Researcher: How does a small protein grip a site that mixes aromatic rings, prolines and acidic side chains with backbone groups that need hydrogen-bond partners? The site belongs to a DUF192 domain-containing protein from Cytophagales, and the binder is a 66-residue minibinder.

The target sequence is MWITPLKPTNLKILSNHHQEQPIVELDIDGKMHRLLVADHPYAWQQGLMHYRELTQADGMLFIFPVKDYHSFWNQNTFMDLDIYWVADHTIVGTAFLPSIEKTGKVVSVASPEPVEWVIEVVRK

The starting binder is GFIFDYEDGPAPPSEDDAEIFPPELLEGPDPEERYVIRYLRRLVREKGVSPEKTQRLLRLYRRARQ

This is the structural model for those sequences.
Amino acid sequence: MWITPLKPTNLKILSNHHQEQPIVELDIDGKMHRLLVADHPYAWQQGLMHYRELTQADGMLFIFPVKDYHSFWNQNTFMDLDIYWVADHTIVGTAFLPSIEKTGKVVSVASPEPVEWVIEVVRK
Amino acid sequence: GFIFDYEDGPAPPSEDDAEIFPPELLEGPDPEERYVIRYLRRLVREKGVSPEKTQRLLRLYRRARQ
């Protein structure tokens, strides 16, 4: 499983209450993905909450300042998300977060080891 | 999205916060910000992240929340 070095592409993301987020391209399992970048606490907190579809990107790359065990949940999340846990540019695990409308309650998943990147990909 | 630590309800202020954050960064009334502060304090104490970096991250949180 391979991750190609990122080349950031700064597309303007028109959002109501969200700051501009850069978009980067990342090859995941041989398929190129466009990912919004979350590199600060508000973006980490918001994630893909409230979206019913995502048209500007395929998902979101979360960048944390250190490796740690990270937990992700489906609060206010209306799309199904494939989760990739990444340590040192290597996928070390995966998980799945269904839309909260499917689970009927908040559920969460945790990284299997300390990671500094987490990727949410909208499942089609 | 990412889970800050919610296990004990709203995070109470800590005397140690003043050692990491200047007073103007601690005056926000937002309860959610206390979870961010607790997380950032843990990064300084347990993971070796510089206080200056955590202050910048907290400023970014406050700016983006608006």

Modeller: All structures and binding effects here are computed, not measured. The binder's first three residues form backbone hydrogen bonds with the target's W73, W44 and S71. Its second and third helices lie against the target's H40, P41, Y42 and W44 and reach a loop carrying P65, V66 and D68.

Researcher: Take the binder substitution I3R. The isoleucine rests against the target's S71, F72 and W73.

Modeller: The variant comes out ahead in the prediction and becomes the incumbent, the best design so far. R3 keeps the backbone bond to S71 and the packing against S71 and W73, gives up F72, and hydrogen-bonds to the target's S108. Arginine probably suits this spot because its long stem can cover a ring while its tip reaches a hydroxyl.

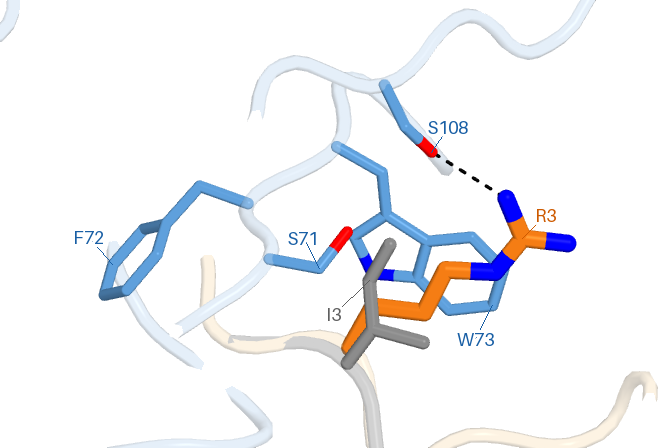
I3R beside the target's S71, F72, W73 and S108, with the old side chain gray, the new one orange and target residues blue. These views use one predicted model apiece and draw its polar contacts as dashes; some don't hold up in repeat predictions, and the text doesn't count them.

Researcher: What about E33A? That binder loop glutamate has no steady contact with the target.

Modeller: Predicted binding is improved, so A33 is carried forward with R3. The alanine makes no steady contact either, and the binder loses a hydrogen bond from E32 to the target's Q45 and the packing of K47 against the target's D68. The contacts don't explain the gain.

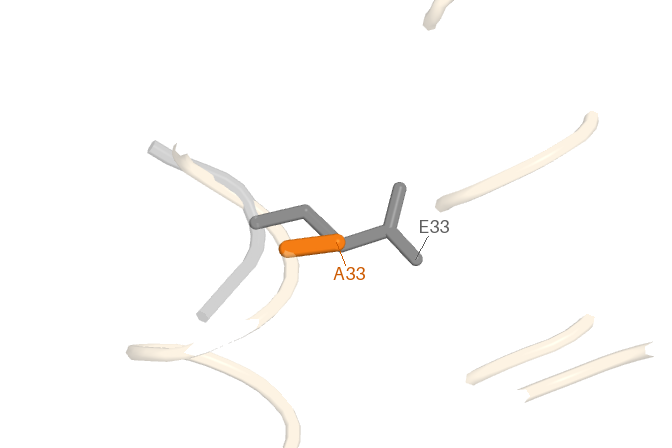
E33A, with no target residue close enough to draw.

Researcher: How do L57F and Y61F fare together? In the binder's third helix, L57 touches the target's H40 and P41, and Y61 touches P41 and Y42.

Modeller: The pair is inferior by the score, and the incumbent stays. Both keep their partners, with F57 adding W44 and P65 and F61 adding Q45. However, the binder's V49 and K53 come off the target's V66 and P65. Extra bulk may displace the binder, though neither substitution can be blamed separately.

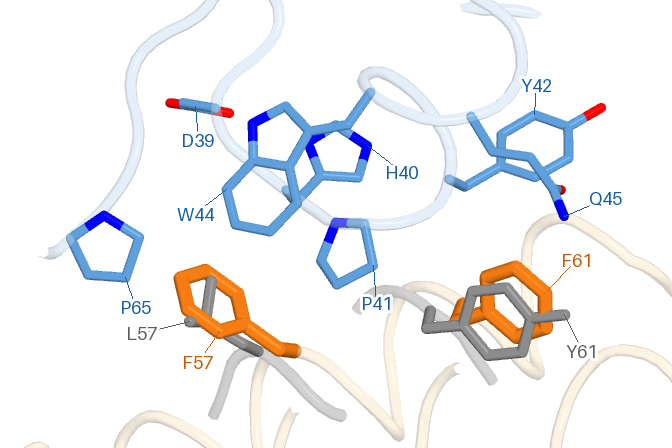
L57F and Y61F with the target's D39, H40, P41, Y42, W44, Q45 and P65.

Researcher: And P51I? This proline in the binder's third helix has no lasting target contact.

Modeller: The calculation disfavors it. I51 also stays clear of the target. The binder's Y39 settles against W44, but its Y6 loses a hydrogen bond to Q45, V49 leaves V66, and L57 leaves H40. Proline may help set the start of the helix, and so position other residues.

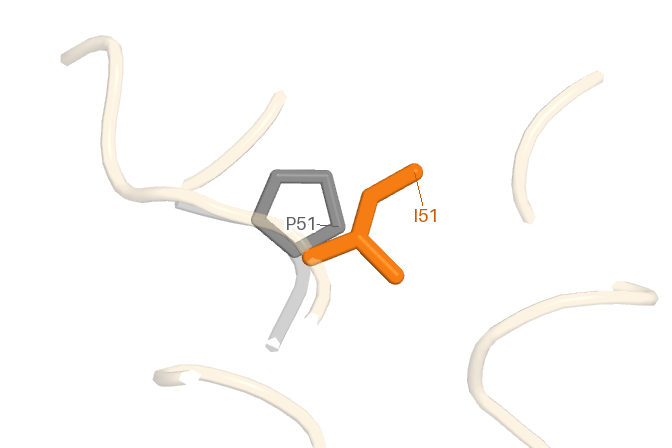
P51I, with no target residue near enough to show.

Researcher: Consider F2A. The binder's F2 sits among the target's W44, F64, H70 and F72, and its backbone bonds to W44.

Modeller: That is a poorer predicted binder. A2 retains the backbone bond and touches W44 and F72, but no longer reaches F64 or H70. Despite some new contacts elsewhere, the binder's F4 leaves P41, and Y6 loses both Q45 and W73. The phenyl ring seems to help seat the whole N-terminal segment.

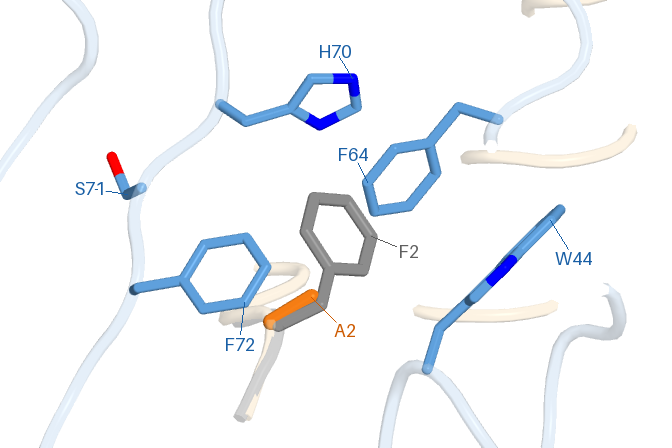
F2A among the target's W44, F64, H70, S71 and F72.

Researcher: What does F2H do in that same aromatic cluster?

Modeller: It comes out far behind in the prediction. H2 touches all of phenylalanine's partners and adds a hydrogen bond to the target's H70, yet F4 and Y6 lose the same contacts as with alanine. Burying a polar ring here may cost more than the new bond repays.

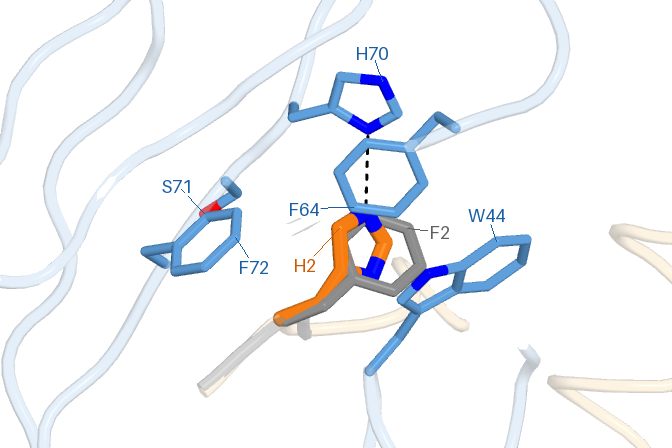
F2H among the target's W44, F64, H70, S71 and F72.

Researcher: Return to the binder's Y61, which lies against the target's P41 and Y42. How does Y61W compare?

Modeller: Predicted binding is sharply reduced. W61 has the same partners, while the binder's Y39 gains W44 and V49 loses V66. The larger ring may fit awkwardly, but those small shifts hardly account for so large a drop.

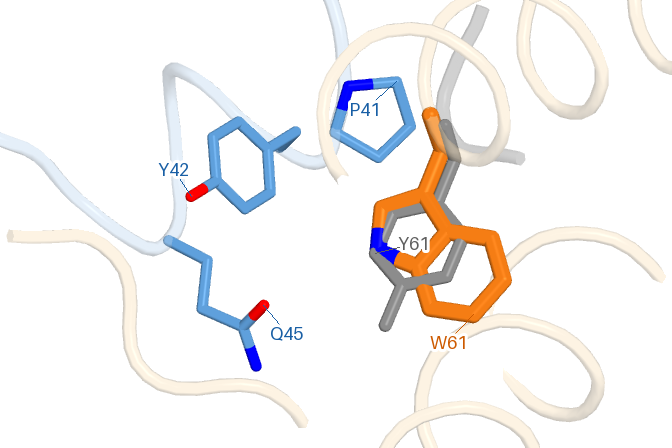
Y61W beside the target's P41, Y42 and Q45.

Researcher: In the binder's second helix, V36 touches the target's P41. What happens with V36Q?

Modeller: The variant is far inferior by the score. Q36 still touches P41 and hydrogen-bonds to the target's Q45. The binder's L40 moves onto P41 and Y39 onto W44, while L57 leaves P41 and V49 leaves V66. A compact nonpolar group probably suits the proline ring better than a flexible amide.

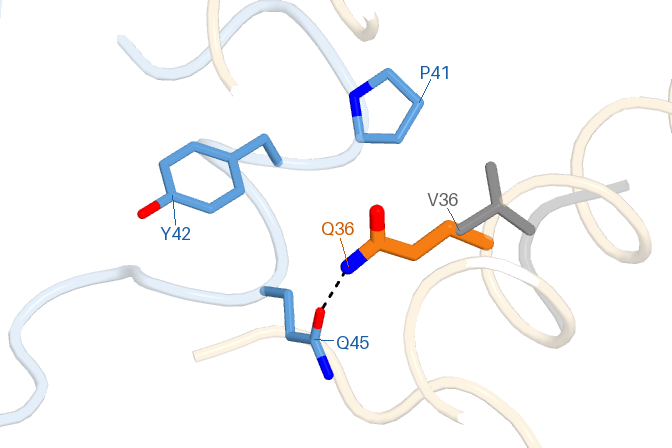
V36Q beside the target's P41, Y42 and Q45.

Researcher: Suppose V36A comes with V49L. Those binder valines contact the target's P41 and V66, respectively.

Modeller: The calculation strongly disfavors the combination. A36 only grazes P41, L49 shifts from V66 to P65, and the binder's Y6 loses its bond to Q45. L40 and Y39 again pick up P41 and W44. Thinner cover over P41 could be responsible, but so could the leucine.

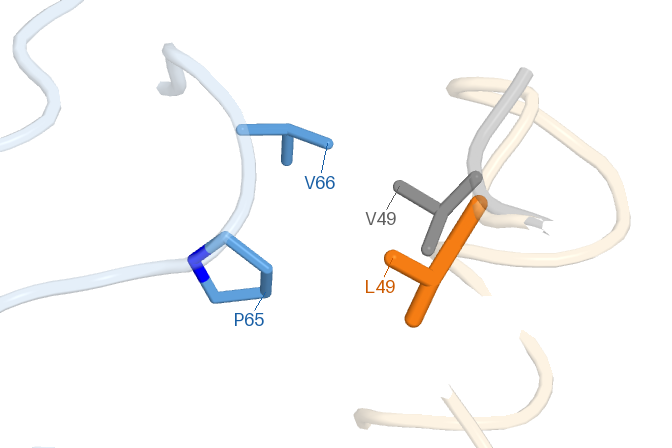
V49L beside the target's P65 and V66.

Researcher: What of F2L, replacing the ring that sits among the target's W44, F64, H70 and F72?

Modeller: It is a much poorer predicted binder. L2 keeps those partners and the backbone bond, but the binder's F4 and Y6 lose their contacts as before. Since leucine fares worse than alanine, neither size nor hydrophobicity is enough to explain this position. It appears to need a ring that is both flat and nonpolar.

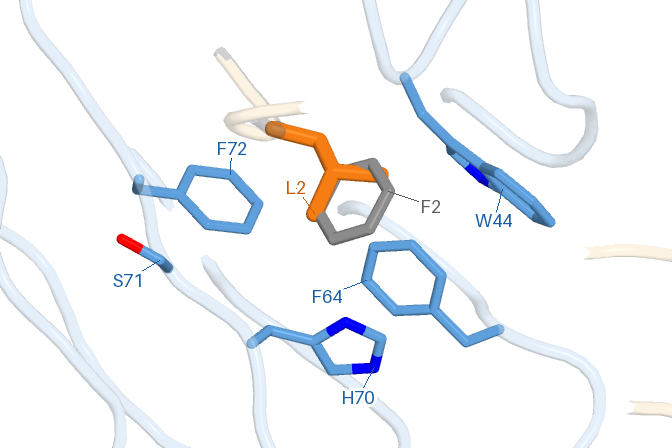
F2L among the target's W44, F64, H70, S71 and F72.

Researcher: The binder's L43, in the second helix, just brushes the target's P65 and V66. What is the result of L43F?

Modeller: It falls well behind the incumbent in the prediction. F43 packs against both residues, the binder's Y39 hydrogen-bonds to H70, and L40 meets P41. The added contacts don't explain the loss, although the ring might strain the binder's own packing.

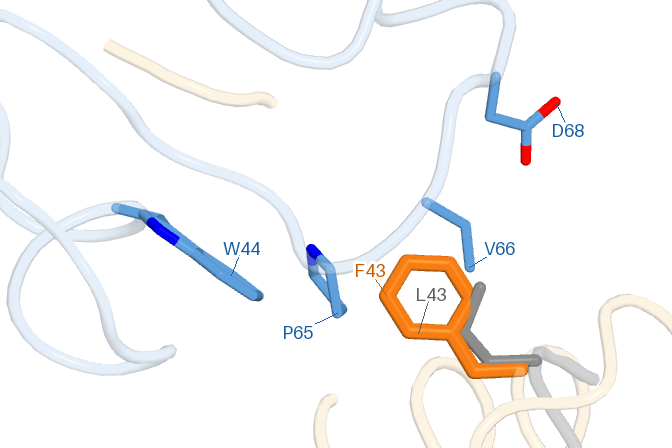
L43F with the target's W44, P65, V66 and D68.

Researcher: And L43K together with K53W? L43 has that light contact, and the binder's K53 lies against the target's P65.

Modeller: This variant is heavily disfavored by the calculation. It has no reliable placement on the target, so no new contacts can be described. A charge at a nonpolar position or a bulky ring near P65 could each be disruptive, and their effects can't be separated.

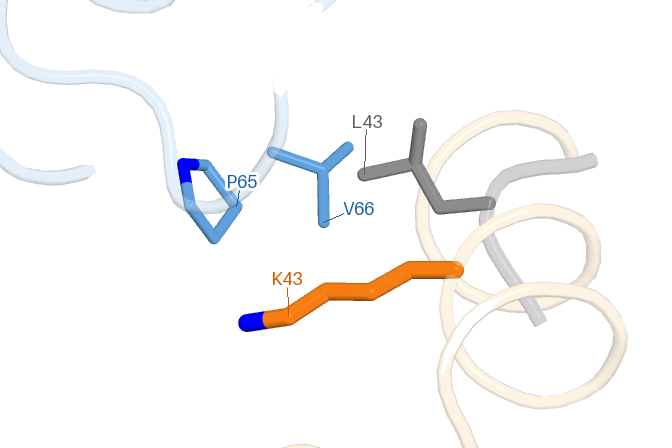
L43K near the target's P65 and V66.

Researcher: How about Y39T? In the incumbent, this second-helix tyrosine only skims the target's W44, F64 and H70.

Modeller: Predicted binding is greatly reduced, and the binding arrangement is again too uncertain to interpret. Tyrosine may help enclose the aromatic cluster that holds F2, or support the binder's own helix better than the short, branched threonine. Light contact does not make a residue dispensable.

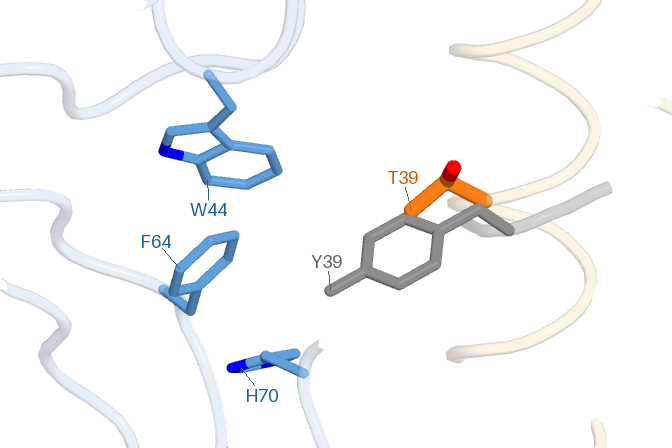
Y39T laid onto the incumbent's pose, with the target's W44, F64 and H70.

Researcher: Take G9P with E32P, both in binder loops. G9 has no steady target contact, and E32 scarcely reaches the target's Q45.

Modeller: The variant is superior by the score and becomes the incumbent, retaining R3 and A33. Neither proline makes a steady contact, but the binder's Y35 now hydrogen-bonds to Q45 and Y39 packs against W44. Proline restricts backbone motion, so stiffer loops may hold the binding surface in shape. The credit belongs to the pair.

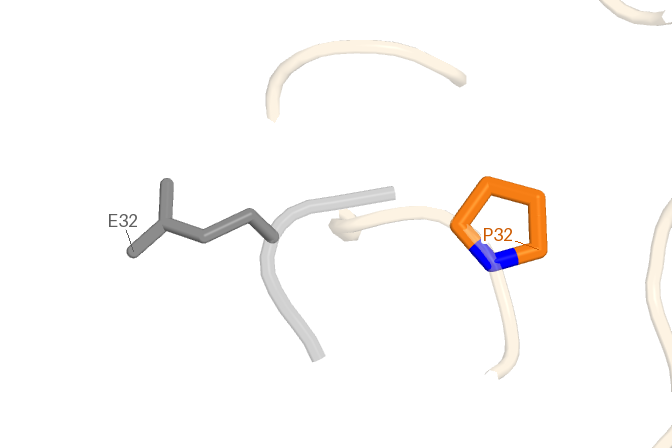
E32P, with the old binder laid onto the new pose and no target residue close enough to draw.

Researcher: What about V36I with L60A? The binder's V36 touches the target's P41, and L60 touches H40.

Modeller: Predicted binding is essentially unchanged, and the incumbent stays. I36 still meets P41, and A60 still meets H40. Isoleucine preserves valine's branched, nonpolar character, which may be why it is tolerated, though the two substitutions could be offsetting each other.

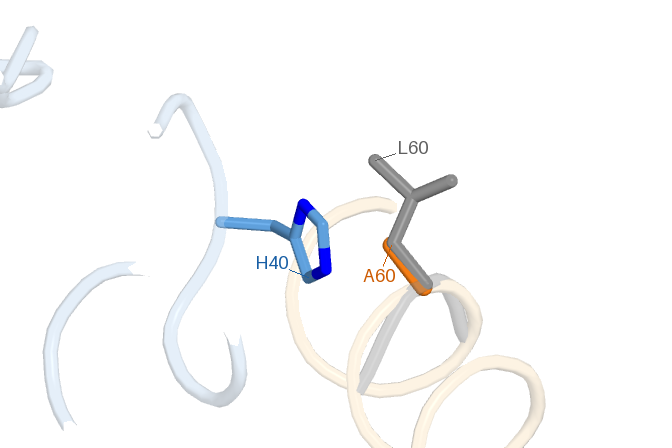
L60A beside the target's H40.

Researcher: And V36E with R63Y? V36 covers the target's P41, while R63, in the binder's third helix, has no steady target contact.

Modeller: That variant is a far poorer predicted binder. E36 still touches P41, and Y63 makes no steady contact. The binder's F4, Y35 and Y39 find new partners, but K47 and V49 leave V66, and K53 leaves P65. A charge against the proline ring may be costly, in keeping with the glutamine result, but R63Y may contribute too.

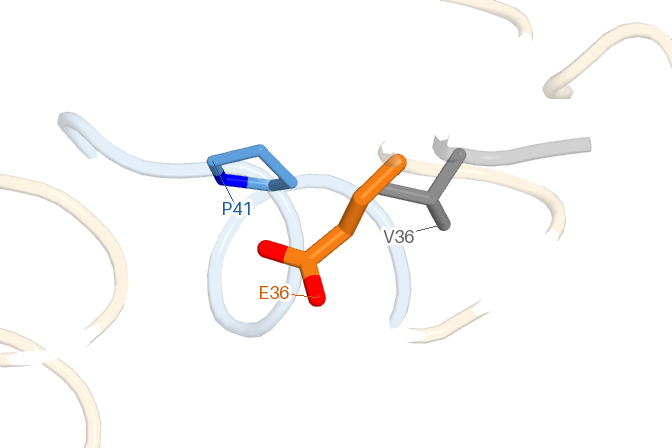
V36E beside the target's P41.

Researcher: Which design is best overall?

Modeller: The one carrying I3R, G9P, E32P and E33A. It comes out far ahead of the start in the prediction, with a confidently modelled interface.

Its sequence is GFRFDYEDPPAPPSEDDAEIFPPELLEGPDPPARYVIRYLRRLVREKGVSPEKTQRLLRLYRRARQ

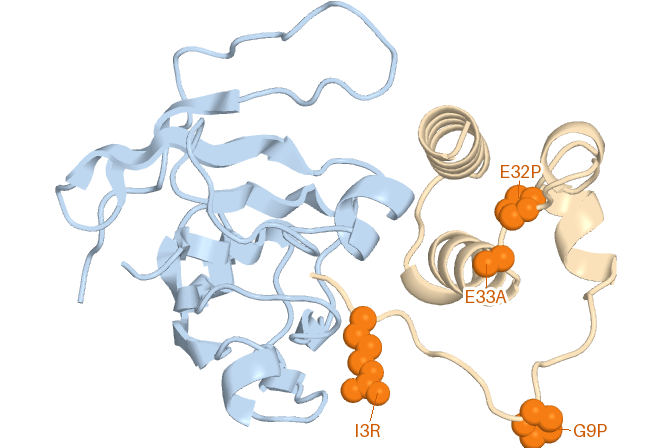
The whole final complex, with the target pale blue, the binder pale orange and side chains that differ from the start as orange spheres.

Researcher: So what does this target want from a binder?

Modeller: The predictions favor an N-terminal segment that bonds through its backbone to the target's W73, W44 and S71. They favor phenylalanine at binder position 2 for the aromatic cluster, and at position 3 an arginine that reaches the target's S108. The binder's F4 rests on P41 and Q45, and its Y6 and Y35 hydrogen-bond to Q45.

On the helices, they favor a branched nonpolar residue at 36 against the target's P41, tyrosine at 39 beside W44, and leucine at 43 by P65. The binder's L57 and Y61 cover the patch formed by H40, P41 and Y42. Its R42 and K47 form salt bridges with the target's D68, though no variant tests them. Away from the interface, the predictions favor alanine at 33, the proline pair at 9 and 32, and keeping P51.

They argue against polar side chains at 2 and 36, shrinking F2 or Y39, and larger rings at 43 or 61. An extra contact or hydrogen bond often comes with poorer predicted binding, especially when the binder loses its hold on the target's P65 and V66 or its F4 and Y6 slip out of place.